The target is muscle fatty acid-binding protein from scallops (Pectinidae).

Target sequence: MAVLNGKWKLASVDNFAPYLDAIGASGEDKQRGLQGLSADHNIVQEITIDGTSVTIKTTTPLGSTESKATIGQEADQKSMDGRDLKVTYTIDGNSLVESQTGAYTSTNTRSVSGSEMIMTMTSGGVTTTRKYNKQ

Starting nanobody, numbered sequentially along the chain: QVQLVESGGGLVQAGGSLRLSCTASGRTFDIEVMAWFRQAPGKEREFLATVYWDSGTTYYMDSVKGRFTISRDKGKNTVYLQMDSLKPEDTAVYYCTAVLRGLILIGYWGQGTQVTVSS

Predicted structure:
Amino acid sequence: MAVLNGKWKLASVDNFAPYLDAIGASGEDKQRGLQGLSADHNIVQEITIDGTSVTIKTTTPLGSTESKATIGQEADQKSMDGRDLKVTYTIDGNSLVESQTGAYTSTNTRSVSGSEMIMTMTSGGVTTTRKYNKQ
Amino acid sequence: QVQLVESGGGLVQAGGSLRLSCTASGRTFDIEVMAWFRQAPGKEREFLATVYWDSGTTYYMDSVKGRFTISRDKGKNTVYLQMDSLKPEDTAVYYCTAVLRGLILIGYWGQGTQVTVSS
């Protein structure tokens, strides 16, 4: 898990529009997500895993947000568009798995491949892939 | 919802100046940040400058620091970008964005205004 620690800058996004459909983002909400969470918006994810503690801080030029959780413990969280979620983090081999339920269901997985962090998010059989470079 | 309308773009000679404006309407009382981005043809959208709405604190990318000035008029819900010493490389569509409290990952975006700098 220590390989996930650090600052990761979003470098590419694949299949995000269908994923937004799958989680129920539509119309203006979908367009805001596509525009705001694209690779050209200087998005940095800082991951800190220490024992059972997970902190993920996402920073853009527009501000930052922070998610803190204990691995295995369900926590309340807001989705990117402000809807209510319950999230649980688990470890599966060398991957950090984020299970989301509530307003929608999604499985988000973070793993490292070489110098990249690969984040996949799957809802309703639709998977988006977001690749990050180490900073 | 927040709507953003940019204006003030146009054609200008290298070394010249333009002042862009962006006016917000709708749910504007919750605005935390307004910012400017630009996108040249075939390139990724580039962050330029941010102003925090209440404090007036600003931040600039190095590429425009000293040449561009972001400012705001809270009474008019308007953010400005004063662009001086313009270069042909500044040619792009300029977008304004506004972020409401608690929604930093998803902002509202305008349609953009074209700036063309001729040599």

All structures and binding effects here are predictions from computer-built interfaces, not measurements.

## Step 1: p.Thr50Met/p.Thr97Phe/p.Ile106Gln

In the binder's CDR2, Thr50 hydrogen-bonds to the backbone of target Pro61. In CDR3, Thr97 touches target Leu62, and Ile106 lies against Arg32, Gly33, Leu37, Met80 and Asp81. The calculation disfavors the combination, so the starting design remains the incumbent, the best so far. The variant cannot be placed reliably. Crowding or lost contacts could be responsible, but no single edit can be blamed.

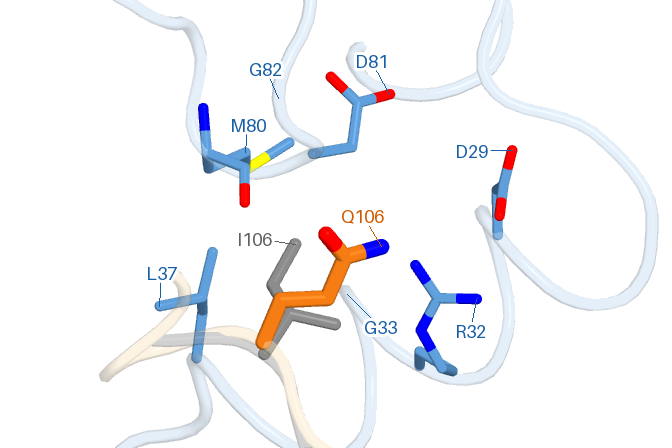
p.Ile106Gln is overlaid on the earlier pose near target Arg32, Leu37 and Met80, with the old side chain gray, the new one orange and target residues blue. The close-ups each come from a single predicted structure, whose polar contacts are dashed; the discussion ignores those that don't recur across predictions.

## Step 2: p.Ile104Val

Binder Ile104, in CDR3, rests on target Gly63 and Ser64. Shortening it is predicted to be neutral, and the incumbent stays. Valine touches Thr65 instead, so one small contact may simply replace another.

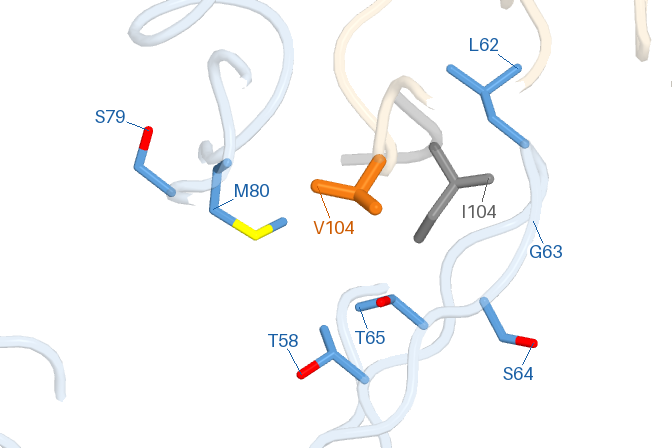
p.Ile104Val is shown with target Gly63, Ser64 and Thr65.

## Step 3: p.Leu103Phe/p.Leu105Asp/p.Tyr108Phe

In CDR3, Leu103 touches target Asp81, Leu105 meets Leu37, Thr58 and Thr65, and Tyr108 leans on Arg32. Predicted affinity is lower, and the edits are dropped. No dependable binding arrangement emerges. A charge beside target Leu37 is a plausible cost, though the phenylalanines may contribute.

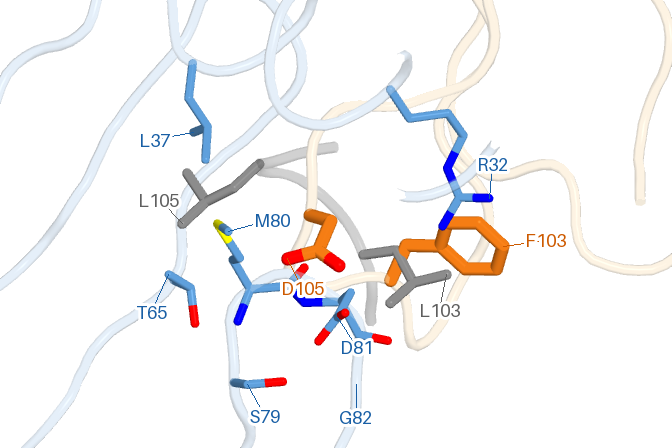
p.Leu105Asp and p.Leu103Phe are overlaid on the earlier pose near target Leu37, Thr65 and Asp81.

## Step 4: p.Tyr52Ile/p.Leu105Lys

Tyr52 in CDR2 only grazes target Gly63, while Leu105 sits against Leu37, Thr58 and Thr65. The pair is predicted to weaken binding and is discarded. Again the placement is uncertain. Like the aspartate variant, this one may suffer from a charge at a position suited to hydrocarbon, but neither isolates that effect.

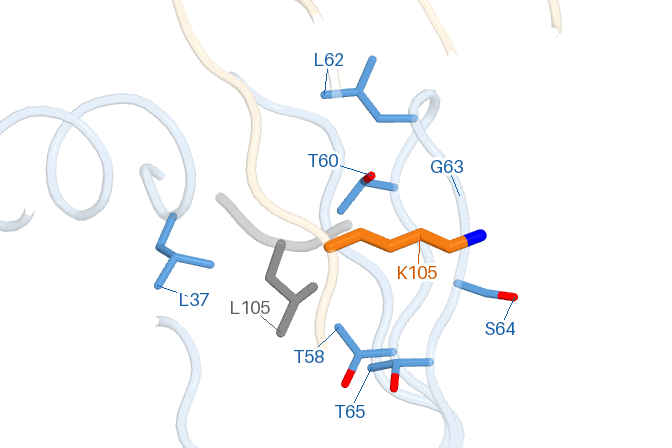
p.Leu105Lys is overlaid on the earlier pose beside target Leu37, Thr58 and Thr65.

## Step 5: p.Tyr108Glu

Tyr108, at the end of CDR3, lies against Arg32 on a target helix. The calculation strongly favors glutamate, and this variant becomes the incumbent.

A salt bridge to the arginine would be an attractive explanation, but Glu108 makes no lasting contact with the target. Instead, the nanobody shifts. Its CDR1 Glu32 now touches target Gly63 and hydrogen-bonds to the backbone and side chain of Ser64. Binder Thr97 and Val99 ease away from target Leu62, and Leu105 leaves Thr58. The benefit seems indirect, perhaps because removing the ring allows a better fit.

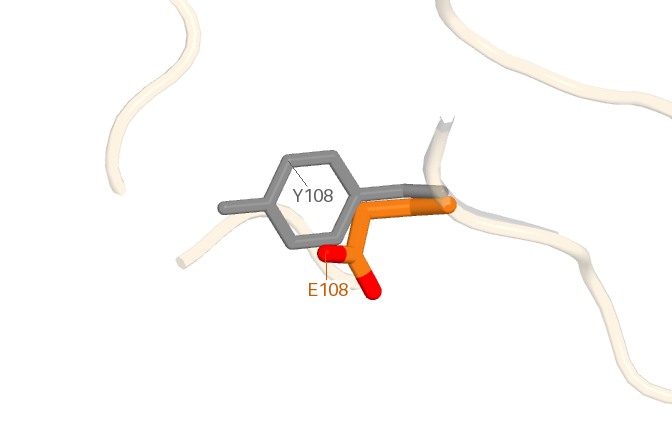
p.Tyr108Glu is shown with the old binder overlaid on the new pose and no target residue near enough to draw.

## Step 6: p.Ile104Leu/p.Leu105Phe

In the new pose, binder Ile104 nestles among target Leu37, Leu62, Gly63, Thr65 and Met80, and Leu105 touches Met80 and Asp81. Both form backbone-to-backbone hydrogen bonds with Met80. The double edit is predicted to be harmful and is not kept.

Those bonds survive, and Phe105 reaches target Arg32, Gly33 and Leu37, but Leu104 retains only Gly63 and Met80. Binder Phe47 also loses its backbone hydrogen bond to target Gln35. Leucine branches farther from the backbone than isoleucine and may fit this site less well.

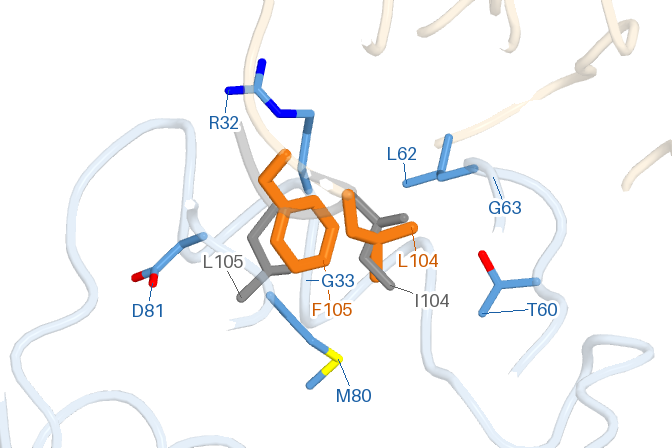
p.Ile104Leu and p.Leu105Phe are shown with target Arg32, Leu62, Gly63 and Met80.

## Step 7: p.Glu32Asn/p.Tyr59Met/p.Val99Phe

Binder Glu32 hydrogen-bonds to target Ser64, CDR2 Tyr59 hydrogen-bonds to His41 and the Asp40 backbone, and CDR3 Val99 brushes Arg32 and Leu62. This set is predicted to be deleterious, leaving the incumbent in place.

Asn32 scarcely reaches target Gly63 and Ser64. Met59 touches Asn42, Thr60 and Pro61 without the tyrosine's hydrogen bonds. Phe99 presses on Arg32 and Leu62, while binder Thr97 loses its bond to Arg32. The added packing probably fails to repay the lost polar contacts.

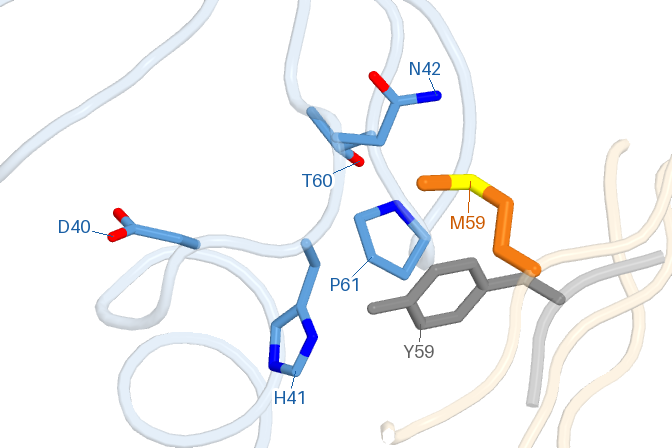
p.Tyr59Met is shown with target Asp40, His41, Asn42 and Pro61.

## Step 8: p.Tyr52Val

Binder Tyr52 now covers target Gly63 and hydrogen-bonds to the backbones of Thr60 and Gly63. With valine, predicted affinity is much lower, and tyrosine stays. Val52 has no consistent target contact, and binder Glu32 and Ile104 lose packing against Ser64 and Met80, respectively. Reaching this target loop probably takes a large side chain.

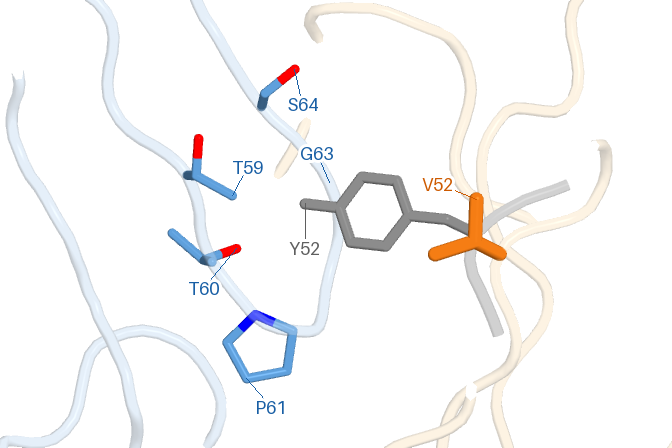
p.Tyr52Val is shown beside target Thr60, Pro61 and Gly63.

## Step 9: p.Ile104Val

The edit from step 2 returns in the shifted pose, where Ile104 spans target Leu37, Leu62, Gly63, Thr65 and Met80. This time the calculation disfavors it, and it is set aside. Valine keeps the backbone bond to Met80 and adds Ser64, but no longer packs against Leu37 or Met80. Although binder Leu105 picks up Leu37, the shorter side chain may leave the site underfilled in this setting.

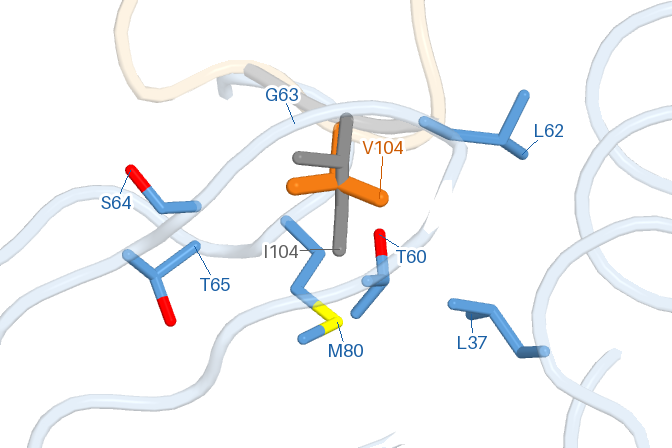
p.Ile104Val is shown among target Leu37, Leu62, Thr65 and Met80.

## Step 10: p.Glu32Tyr

Binder Glu32 touches target Gly63 and hydrogen-bonds to both the backbone and side chain of Ser64. Tyrosine is predicted to weaken binding sharply and is rejected. It keeps Gly63 and the backbone bond but loses the bond to the serine side chain. Backbone bonds from binder Arg45 and Phe47 to target Gln35 also vanish. Given the asparagine variant too, glutamate's reach and carboxylate appear well matched to Ser64.

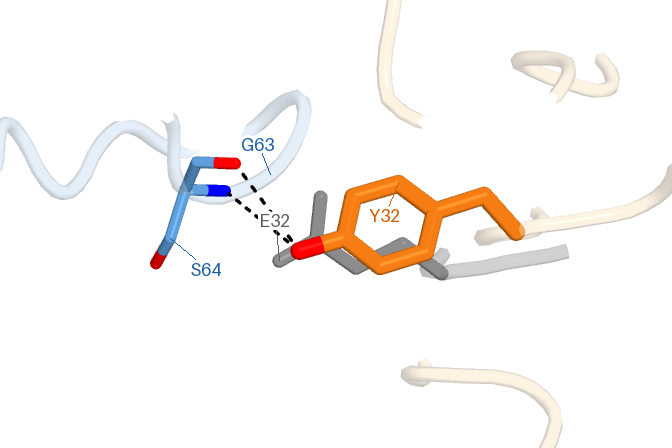
p.Glu32Tyr is shown with target Gly63 and Ser64.

## Step 11: p.Ile106Leu/p.Gly107Pro

In CDR3, Ile106 touches target Asp81 and Gly107 skims Arg32. The pair is predicted to be very harmful, so the incumbent stands. The modelled complex is too uncertain to read contacts from. Proline restricts the backbone and removes its amide hydrogen, which could distort the loop, but its effect cannot be separated from leucine's.

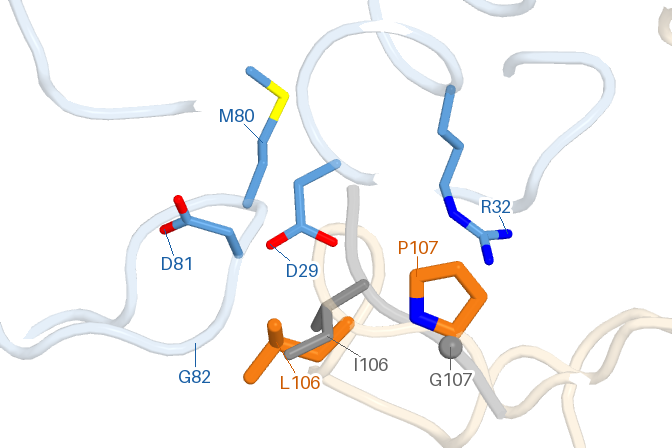
p.Ile106Leu and p.Gly107Pro are overlaid on the earlier pose near target Arg32 and Asp81.

## Step 12: p.Gly102Leu/p.Ile104Leu/p.Leu105Asp

Binder Gly102 lightly contacts target Ser64, Thr65, Ser79 and Met80. Ile104 sits between Leu37, Leu62 and Met80, and Leu105 lies on Met80 and Asp81. The calculation strongly disfavors the trio, which goes no further. No trustworthy pose results. Bulk at 102 could crowd the loop, and Asp105 could repel target Asp81, but these remain guesses.

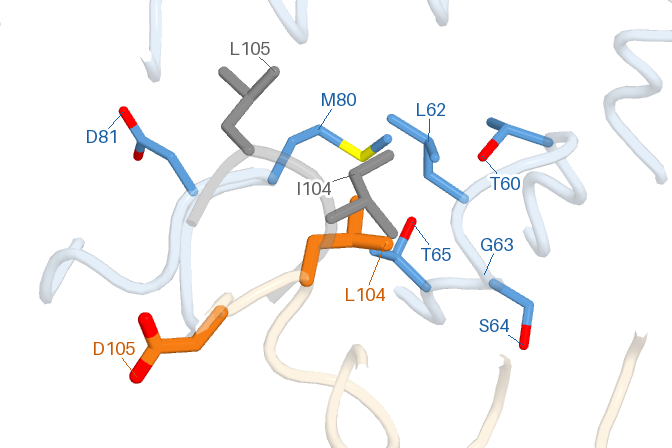
p.Ile104Leu and p.Leu105Asp are shown with target Leu62, Met80 and Asp81.

## Step 13: p.Leu105Phe

This edit from step 6 now comes alone, replacing the leucine that rests on target Met80 and Asp81. Predicted affinity is lower, and leucine is retained. Phe105 adds contacts with Gly33 and Leu37 and a backbone hydrogen bond to Arg32. However, binder Thr97 loses its bond to Arg32, and Ile104 stops packing against Met80. The ring seems to gain contacts at its neighbors' expense.

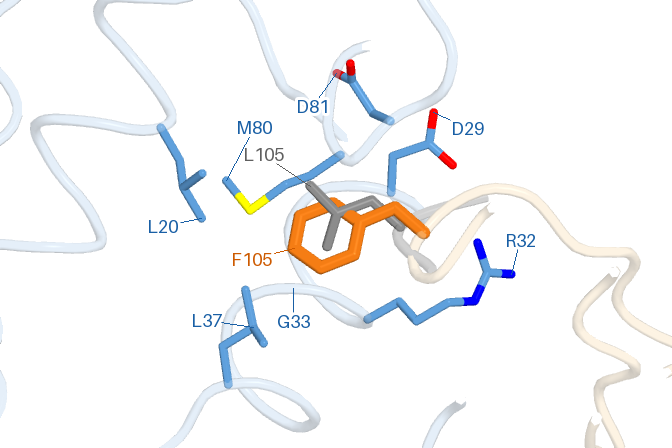
p.Leu105Phe is shown with target Gly33, Leu37, Met80 and Asp81.

## Step 14: p.Tyr52Trp/p.Val99Trp

Binder Tyr52 hydrogen-bonds to the backbones of target Thr60 and Gly63, while Val99 only just reaches Arg32 and Leu62. Together, the tryptophans are predicted to be highly deleterious, and the incumbent is unchanged.

Trp52 lies on Thr59 and Gly63 without those bonds. Trp99 meets Arg32 and Leu62, and the binder's framework Phe37 loses Leu62. A bulky ring at 99 may crowd that area, though the pairing leaves the cause open.

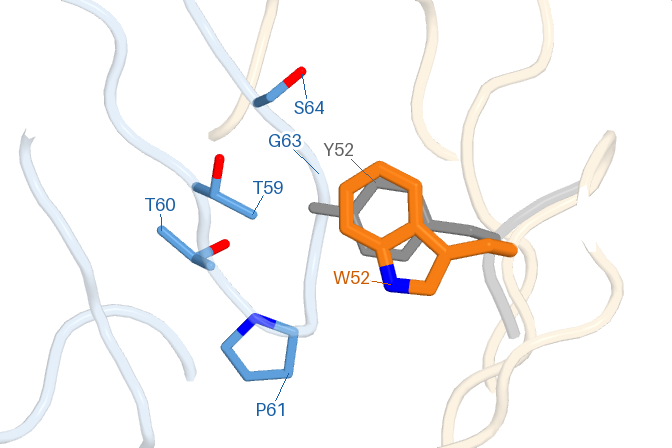
p.Tyr52Trp is shown beside target Thr59, Thr60 and Gly63.

## Step 15: p.Val99Ile/p.Ile106Ser

Binder Val99 makes glancing contact with target Arg32 and Leu62, and Ile106 touches Asp81. The calculation favors this pair, and it becomes the incumbent. Ile99 settles against Arg32 and Leu62, while Ser106 keeps Asp81. One extra carbon may fill the gap at 99 without an aromatic ring's bulk, and a small polar residue may suit the acidic neighbor at 106. Neither edit is tested alone.

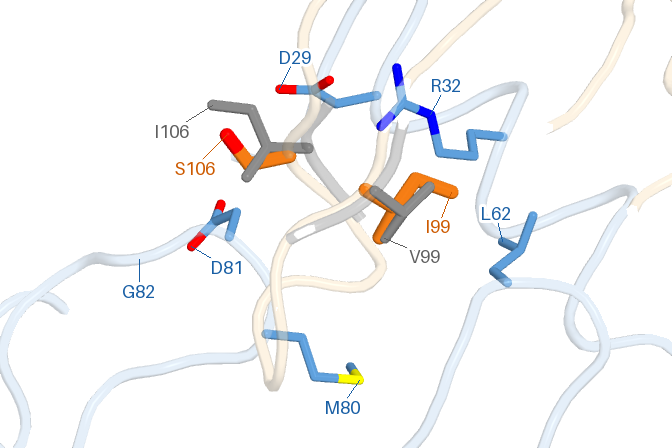
p.Ile106Ser and p.Val99Ile are shown with target Arg32, Leu62 and Asp81.

## Step 16: p.Tyr52Trp/p.Leu100Pro/p.Ile104Val

Binder Tyr52 bonds to the backbones of target Thr60 and Gly63, CDR3 Leu100 has no regular target contact, and Ile104 lies among Leu37, Leu62, Gly63, Thr65 and Met80. The combination is predicted to strengthen binding and takes over as incumbent.

Trp52 covers Thr59 and Gly63. Unlike in step 9, Val104 keeps all of isoleucine's partners while adding Ser64. Binder Leu105 gains target Leu37, and Tyr59 gains packing and a hydrogen bond with His41. Pro100 stays off the target but may shape CDR3 so that valine fits. The credit belongs to the set, since its other two edits also appear in disfavored variants.

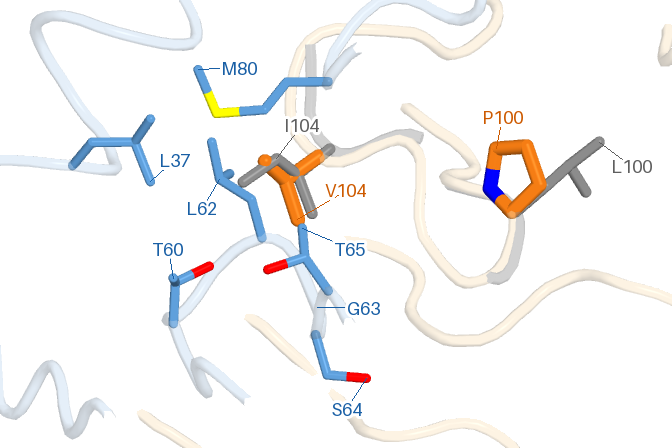
p.Ile104Val and p.Leu100Pro are shown with target Leu37, Leu62, Ser64 and Met80.

## What this target wants

The best design carries p.Tyr52Trp/p.Val99Ile/p.Leu100Pro/p.Ile104Val/p.Ile106Ser/p.Tyr108Glu. Its interface is modelled with confidence, and its predicted affinity is much higher than that of the starting nanobody.

Final sequence: QVQLVESGGGLVQAGGSLRLSCTASGRTFDIEVMAWFRQAPGKEREFLATVWWDSGTTYYMDSVKGRFTISRDKGKNTVYLQMDSLKPEDTAVYYCTAIPRGLVLSGEWGQGTQVTVSS

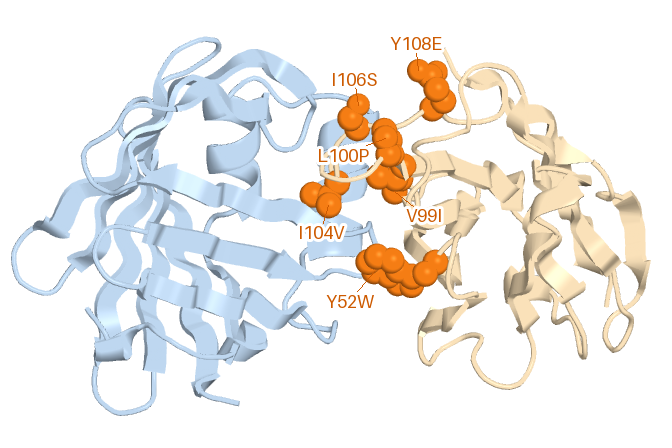
The final complex shows the target in pale blue, the binder in pale orange and the side chains changed from the start as orange spheres.

The predictions favor a CDR3 whose backbone bonds to target Ser64, Met80 and Arg32, with aliphatic side chains around Leu37, Leu62 and Met80. In the binder, that means isoleucine at 99, leucine at 105, and isoleucine or valine at 104, depending on the surrounding edits. Glutamate is strongly favored over tyrosine at 108, apparently through its effect on the pose. Pro100 and Ser106 are supported only in combination.

Along the target's Thr59 to Ser64 stretch, the predictions favor binder Glu32 bonding to Ser64 and a large aromatic residue at 52. The best model also keeps binder Thr50 bonded to target Pro61, Tyr59 to His41 and Thr97 to Arg32, with framework Phe37, Phe47 and Trp109 adding packing.

The clearest things to avoid are valine at 52, tyrosine at 32 and phenylalanine at 105, each disfavored alone. Charges at 105, aromatic rings at 99, leucine at 102 or 104 and proline at 107 appear only in disfavored combinations, so they are less certain warnings. Throughout, the predictions tend to favor a close fit that preserves neighboring contacts over simply adding bulk.